Q: The target is a DUF1320 domain-containing protein from Rhodobacterales, with this sequence: MDYTSQQELETRYGRRLLVDLTDRSDEPTGVIDAAIVSAAITSAQALVDGFLANHYALPLAEVPDLVAKVTRALVIYELHIYDAPEKIAAEEKKARETLKGIGEGKIRLPIAGVEPAEKPENDVRFTKRERPMSADSMKSYI

The starting binder is a nanobody, numbered sequentially along its chain: QVQLVETGGGLVQPGGSLRLSCTASGFTISIPLMTWYRQAPGKQRELVAVIGASGDATNYTDSVRGRFTISRDNTKNMVYLQMNSLKPEDTAVYYCNVPAGRSWGQGTQVTVSS

Predicted complex (target, then binder):
């Protein structure tokens, strides 16, 4: 279920940046505030799942590198509660575009279970349920 | 720092609706991912809903999916939670949050009871 971690964020962006982004109290500790990072990871993963669930069964059988990469881009952007550097903002925008492409089926993930899960049983081109069988029309059915 | 003020809670009967509002201030133009959490008495705070910076991407915890709707107005730095078909299990203090902001407001109490 976890698509990234504090350690992966430290590796990608550097420990010093994470300290600067999270250690904001009046009495700086000089260390990363793990609670802030954990909260940011949790919320970003929940958002990513919203895009994945459109076409993939969750949890994924494994976490593709692309999913981890876009999740990290969302997390680091979220940690910038003031203006983010242009590069960080651009990477977040690109990550959102990638997630939209995944959710729309335009980008396929390279893993088992990658085939769009929304199709296995559903005749999806239908969105049916049609008319919801429509609860109205089906009620006296039997 | 980031300041969050939640409003819109109240007492409501099962099946009723409430709309929570969150006013966020103390940050600049970087408009972050925003969340709603809730904490029932004696329980840990749990994530309820999340909305992306542009407002076009959302997700919900399973127990509220289909009943709650998160939305945002970035021109006002506001986030909303429309809660429909409320159940006694939804009774909690509701908090909005910017995860990087560190601070929690006082929250707004939602009580679903006969």

Where do they meet?

A: On a largely helical target surface and its neighbouring loops. The binder's CDR1 lies against target S43, L47, E78, I81 and D83, CDR2 against A46, L47, G50 and F51, and CDR3 against D33, I36, A39, S43, E78 and L79. Structures and effects alike are computed, not measured, with each effect drawn from comparing predicted interfaces.

Q: The opening round swaps V50F in the binder's CDR2. What happens?

A: Predicted binding is far weaker. Valine rests against target A46 and L47, whereas phenylalanine yields no reliable pose, perhaps because its ring cannot fit against the helix.

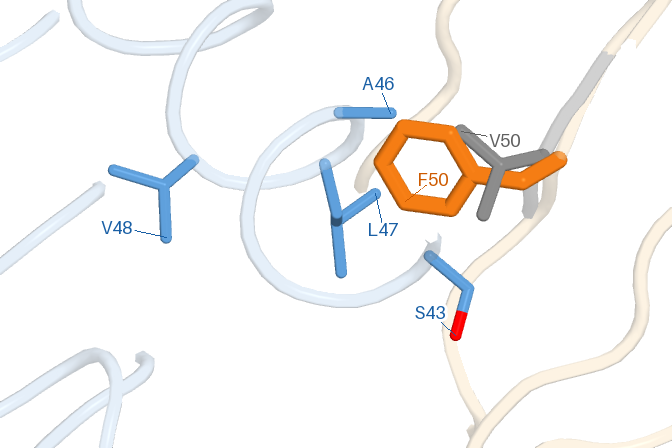
V50F laid onto the earlier pose near target A46 and L47, with the old side chain gray, the new one orange and target residues blue. Only one of the repeated predictions is pictured each time, with dashes for its possible hydrogen bonds; the text goes by what most predictions agree on, which may be fewer bonds.

Q: What about V50I?

A: This too is a much poorer predicted binder. Valine's fit against target A46 and L47 gives way to an uncertain placement, suggesting that even one extra carbon is too much.

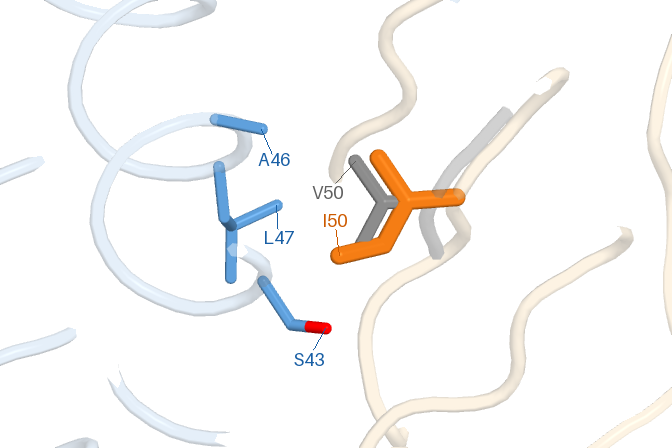
V50I beside target S43, A46 and L47.

Q: And G101A, in CDR3?

A: It is predicted to improve binding and becomes the running best. Glycine only grazes target I81, while alanine's methyl group settles against it, though binder P99 loses contact with target E78. The added nonpolar contact may help, as may a stiffer loop.

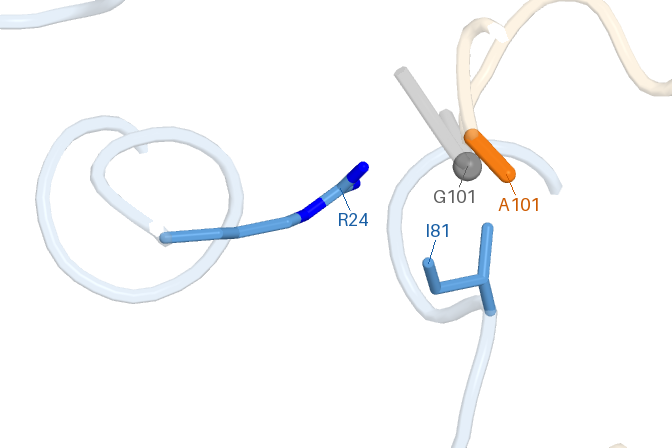
G101A with target R24 and I81.

Q: How does P99N fare in the same loop?

A: Predicted binding is weaker. Proline sits against target A39 and S43; asparagine touches A39 and A40 and hydrogen bonds to S43 and E78. However, binder T28 loses its hydrogen bond to target Y82, and binder A100 and A101 part from E78 and I81, respectively. The new bonds apparently do not compensate.

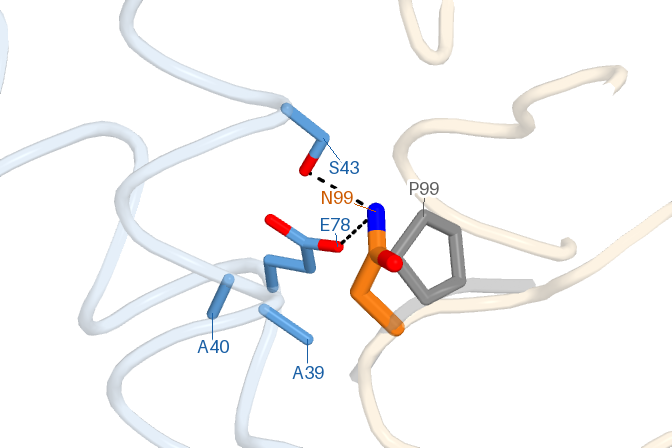
P99N among target A39, A40, S43 and E78.

Q: What does A100V do next door?

A: It is predicted to destabilize the complex greatly. Valine keeps alanine's backbone hydrogen bond to target R24 and its packing on E78 and L79, adding A40 and I81. Binder A101 loses I81, so crowding is possible, but the contacts do not explain so large a drop.

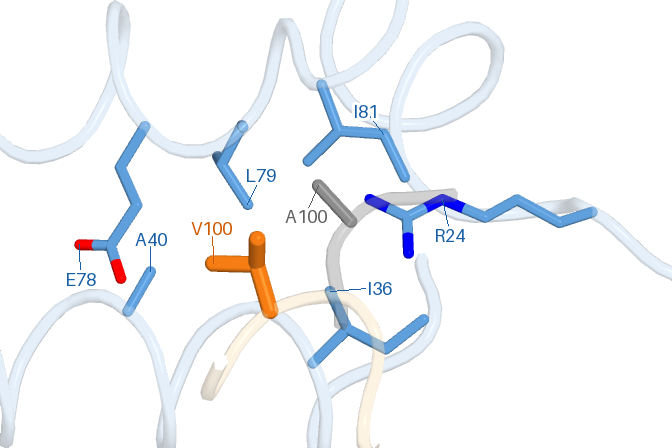
A100V with target R24, A40, E78, L79 and I81.

Q: Back at position 99, what about P99I?

A: It is predicted to impair binding. Isoleucine trades target S43 for A40 and E78, and the pose shifts. Binder A100 gains I81 but loses E78 and its bond to R24, while binder T28 loses its bond to Y82. The longer side chain may push the loop out of place.

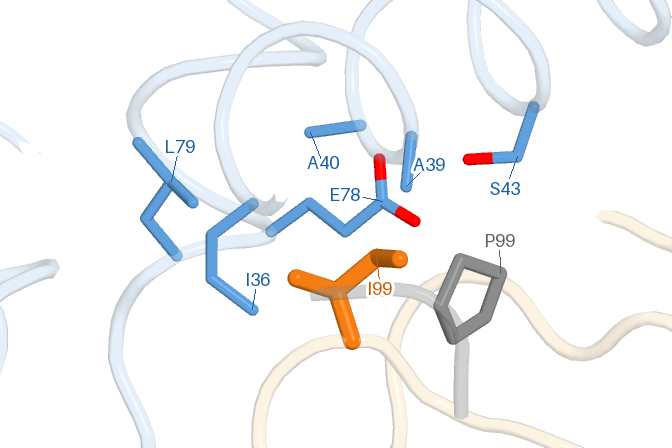
P99I near target A39, A40, S43 and E78.

Q: What does V50F do with G101A in place?

A: Again, predicted binding is far weaker. No dependable pose replaces valine's packing on target A46 and L47, consistent with a tight space.

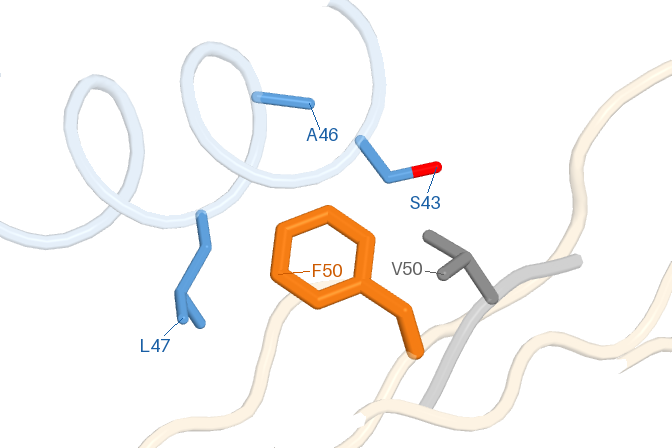
V50F near target S43, A46 and L47.

Q: And N59G, in CDR2?

A: The swap is predicted to be very damaging. Asparagine hydrogen bonds to the backbone of target A46 and lies against G50, while glycine merely brushes this stretch. Removing the side chain probably removes an anchor.

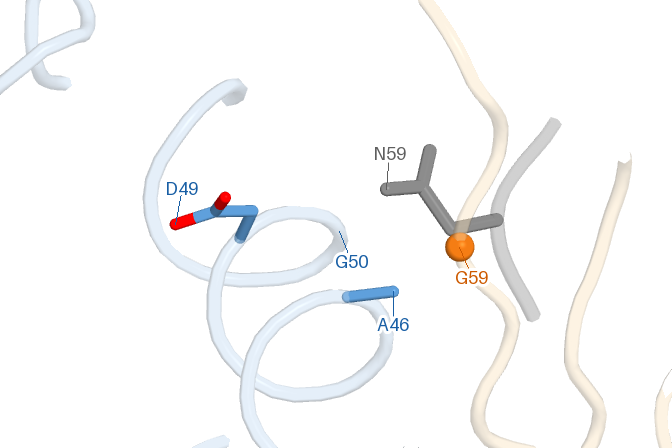
N59G beside target A46, D49 and G50.

Q: How does T28A fare in CDR1?

A: It is predicted to be tolerated, with no real change, and is not kept. Threonine's hydrogen bond to the backbone of target Y82 becomes simple packing. The pose shifts, binder D56 gains a salt bridge with target R96, and binder A101 leaves I81. These changes may cancel out.

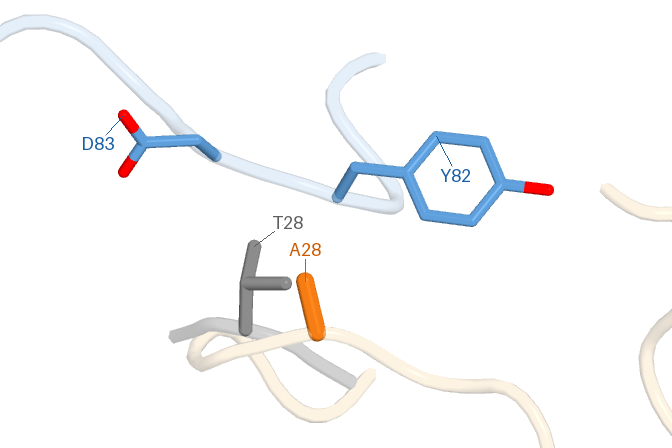
T28A with target Y82 and D83.

Q: What about P99V?

A: Predicted binding is about the same, so proline stays. Valine keeps target A39, loses S43 and adds I36, A40 and E78. Elsewhere, binder T28 exchanges its bond to Y82 for a backbone bond with I81, and binder A100 loses E78 and L79. Taken with asparagine and isoleucine, this suggests a preference for compact, nonpolar side chains.

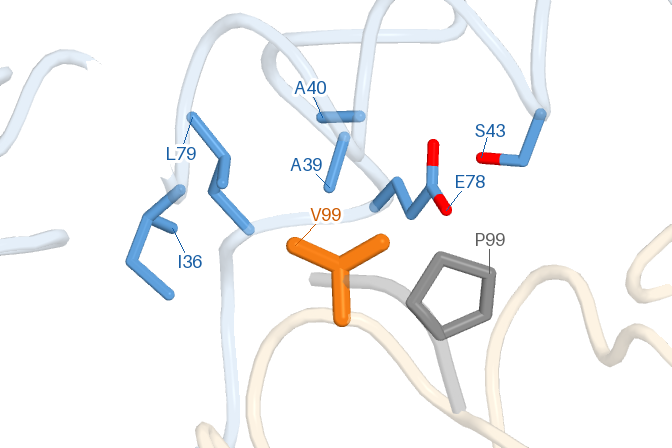
P99V among target I36, A39, A40, S43 and E78.

Q: What comes of I51Y, in CDR2?

A: It is a far poorer predicted binder. Isoleucine hardly reaches target L47, and with tyrosine the nanobody cannot be placed with confidence. The ring might disturb the loop itself, but the contacts give no answer.

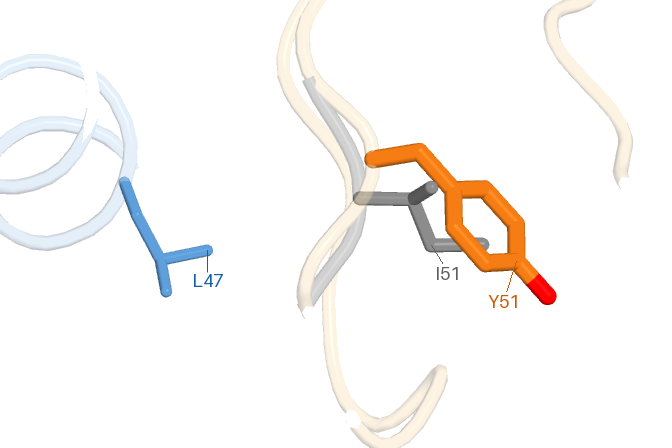
I51Y with target L47.

Q: And A57F, further along CDR2?

A: This is predicted to impair binding severely. Alanine lies against target L47 and F51. Although an aromatic ring could suit such greasy neighbours, no credible pose emerges, probably for lack of room.

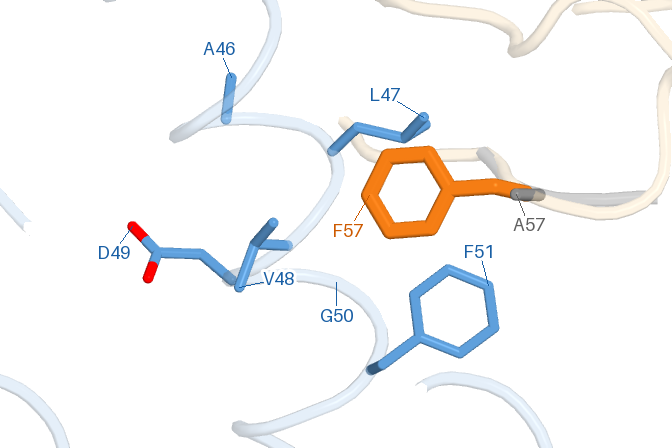
A57F laid onto the earlier pose beside target A46 through F51.

Q: What does R102N do in CDR3?

A: It is predicted to stabilize the complex and joins G101A in the running best. Before this swap, arginine touches target A35 and I36, no longer forming the starting design's salt bridge with target D33. Asparagine keeps only I36. Shedding a long, flexible, charged side chain may help, though the contacts alone do not explain the gain.

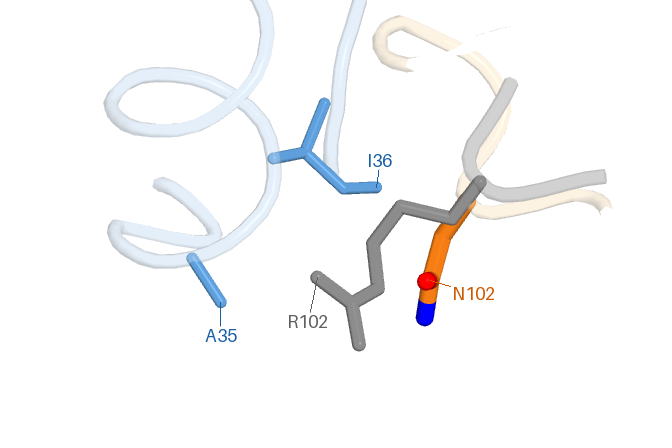
R102N beside target A35 and I36.

Q: How about T58L, in CDR2?

A: Predicted binding is much weaker. Threonine only skims target L47 and G50, yet leucine leaves the pose unresolved. Threonine's suitability for a beta strand could matter, but that is conjecture.

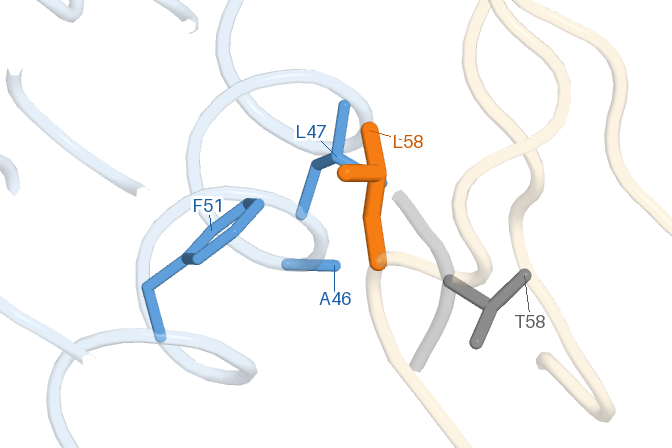
T58L laid onto the earlier pose near target A46, L47 and F51.

Q: And A57G?

A: It is a better predicted binder and is carried into the running best. Glycine gives up most of alanine's contact with target L47 and F51. Meanwhile binder S54 gains a hydrogen bond to target R96, and binder A101 loses I81. Together with A57F, this suggests that less bulk lets CDR2 settle more favorably.

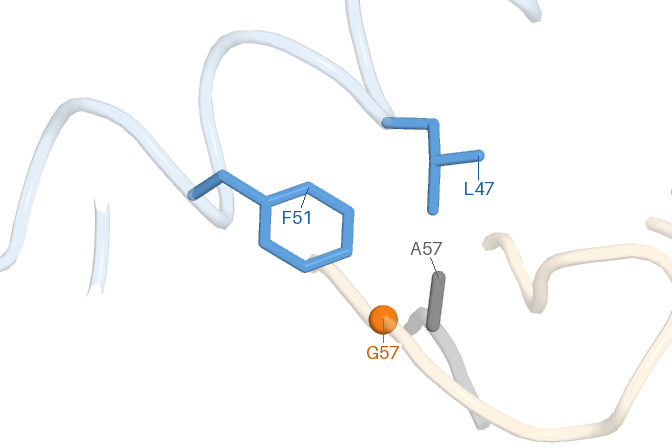
A57G with target L47 and F51.

Q: What does L33D do in the binder's CDR1?

A: It is predicted to be damaging. Leucine nestles against target S43, L47 and E78. Aspartate forms a salt bridge with target R96 but brings its negative charge close to E78. The pose shifts, and binder S54 and D56 lose their bonds to R96. Charge repulsion and lost packing probably outweigh the new bridge.

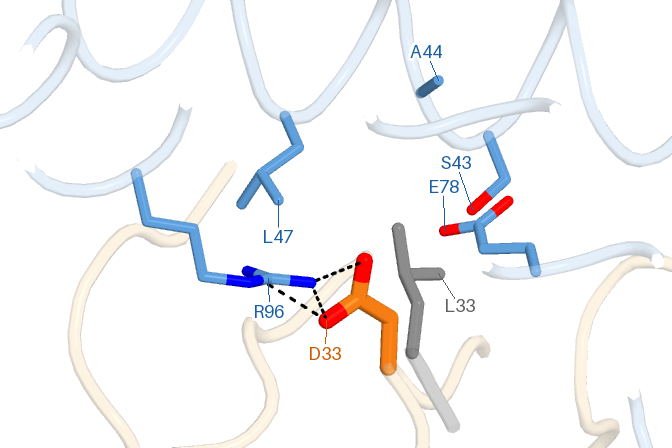
L33D among target S43, L47, E78 and R96.

Q: Which design comes out best overall?

A: The one combining A57G, G101A and R102N, a far better predicted binder than the start, with a confidently modelled interface: QVQLVETGGGLVQPGGSLRLSCTASGFTISIPLMTWYRQAPGKQRELVAVIGASGDGTNYTDSVRGRFTISRDNTKNMVYLQMNSLKPEDTAVYYCNVPAANSWGQGTQVTVSS

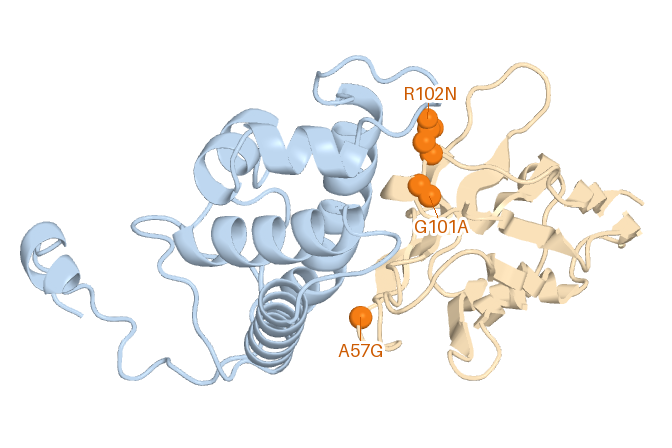
The final complex, with the target pale blue, the binder pale orange and side chains that differ from the start as orange spheres.

Q: What does this target want from a binder?

A: The predictions favor a close fit against its helix. Binder V50 and L33 supply nonpolar packing around target L47, while binder N59 hydrogen bonds to the backbone of A46. In CDR3, compact residues are favored: proline or valine at 99, alanine at 100 and 101, and asparagine over arginine at 102. Glycine does best at 57.

Polar contacts complete the modelled interface. Binder residues 28 to 31 hydrogen bond with target Y77, H80 and Y82, although T28's hydroxyl appears dispensable. Binder S54 and D56 engage target R96, and the backbone of A100 bonds to target R24.

The predictions argue against added bulk at binder positions 50, 51, 57, 58 and 100, asparagine or isoleucine at 99, removing the side chain of N59, and placing a negative charge at 33, beside target E78.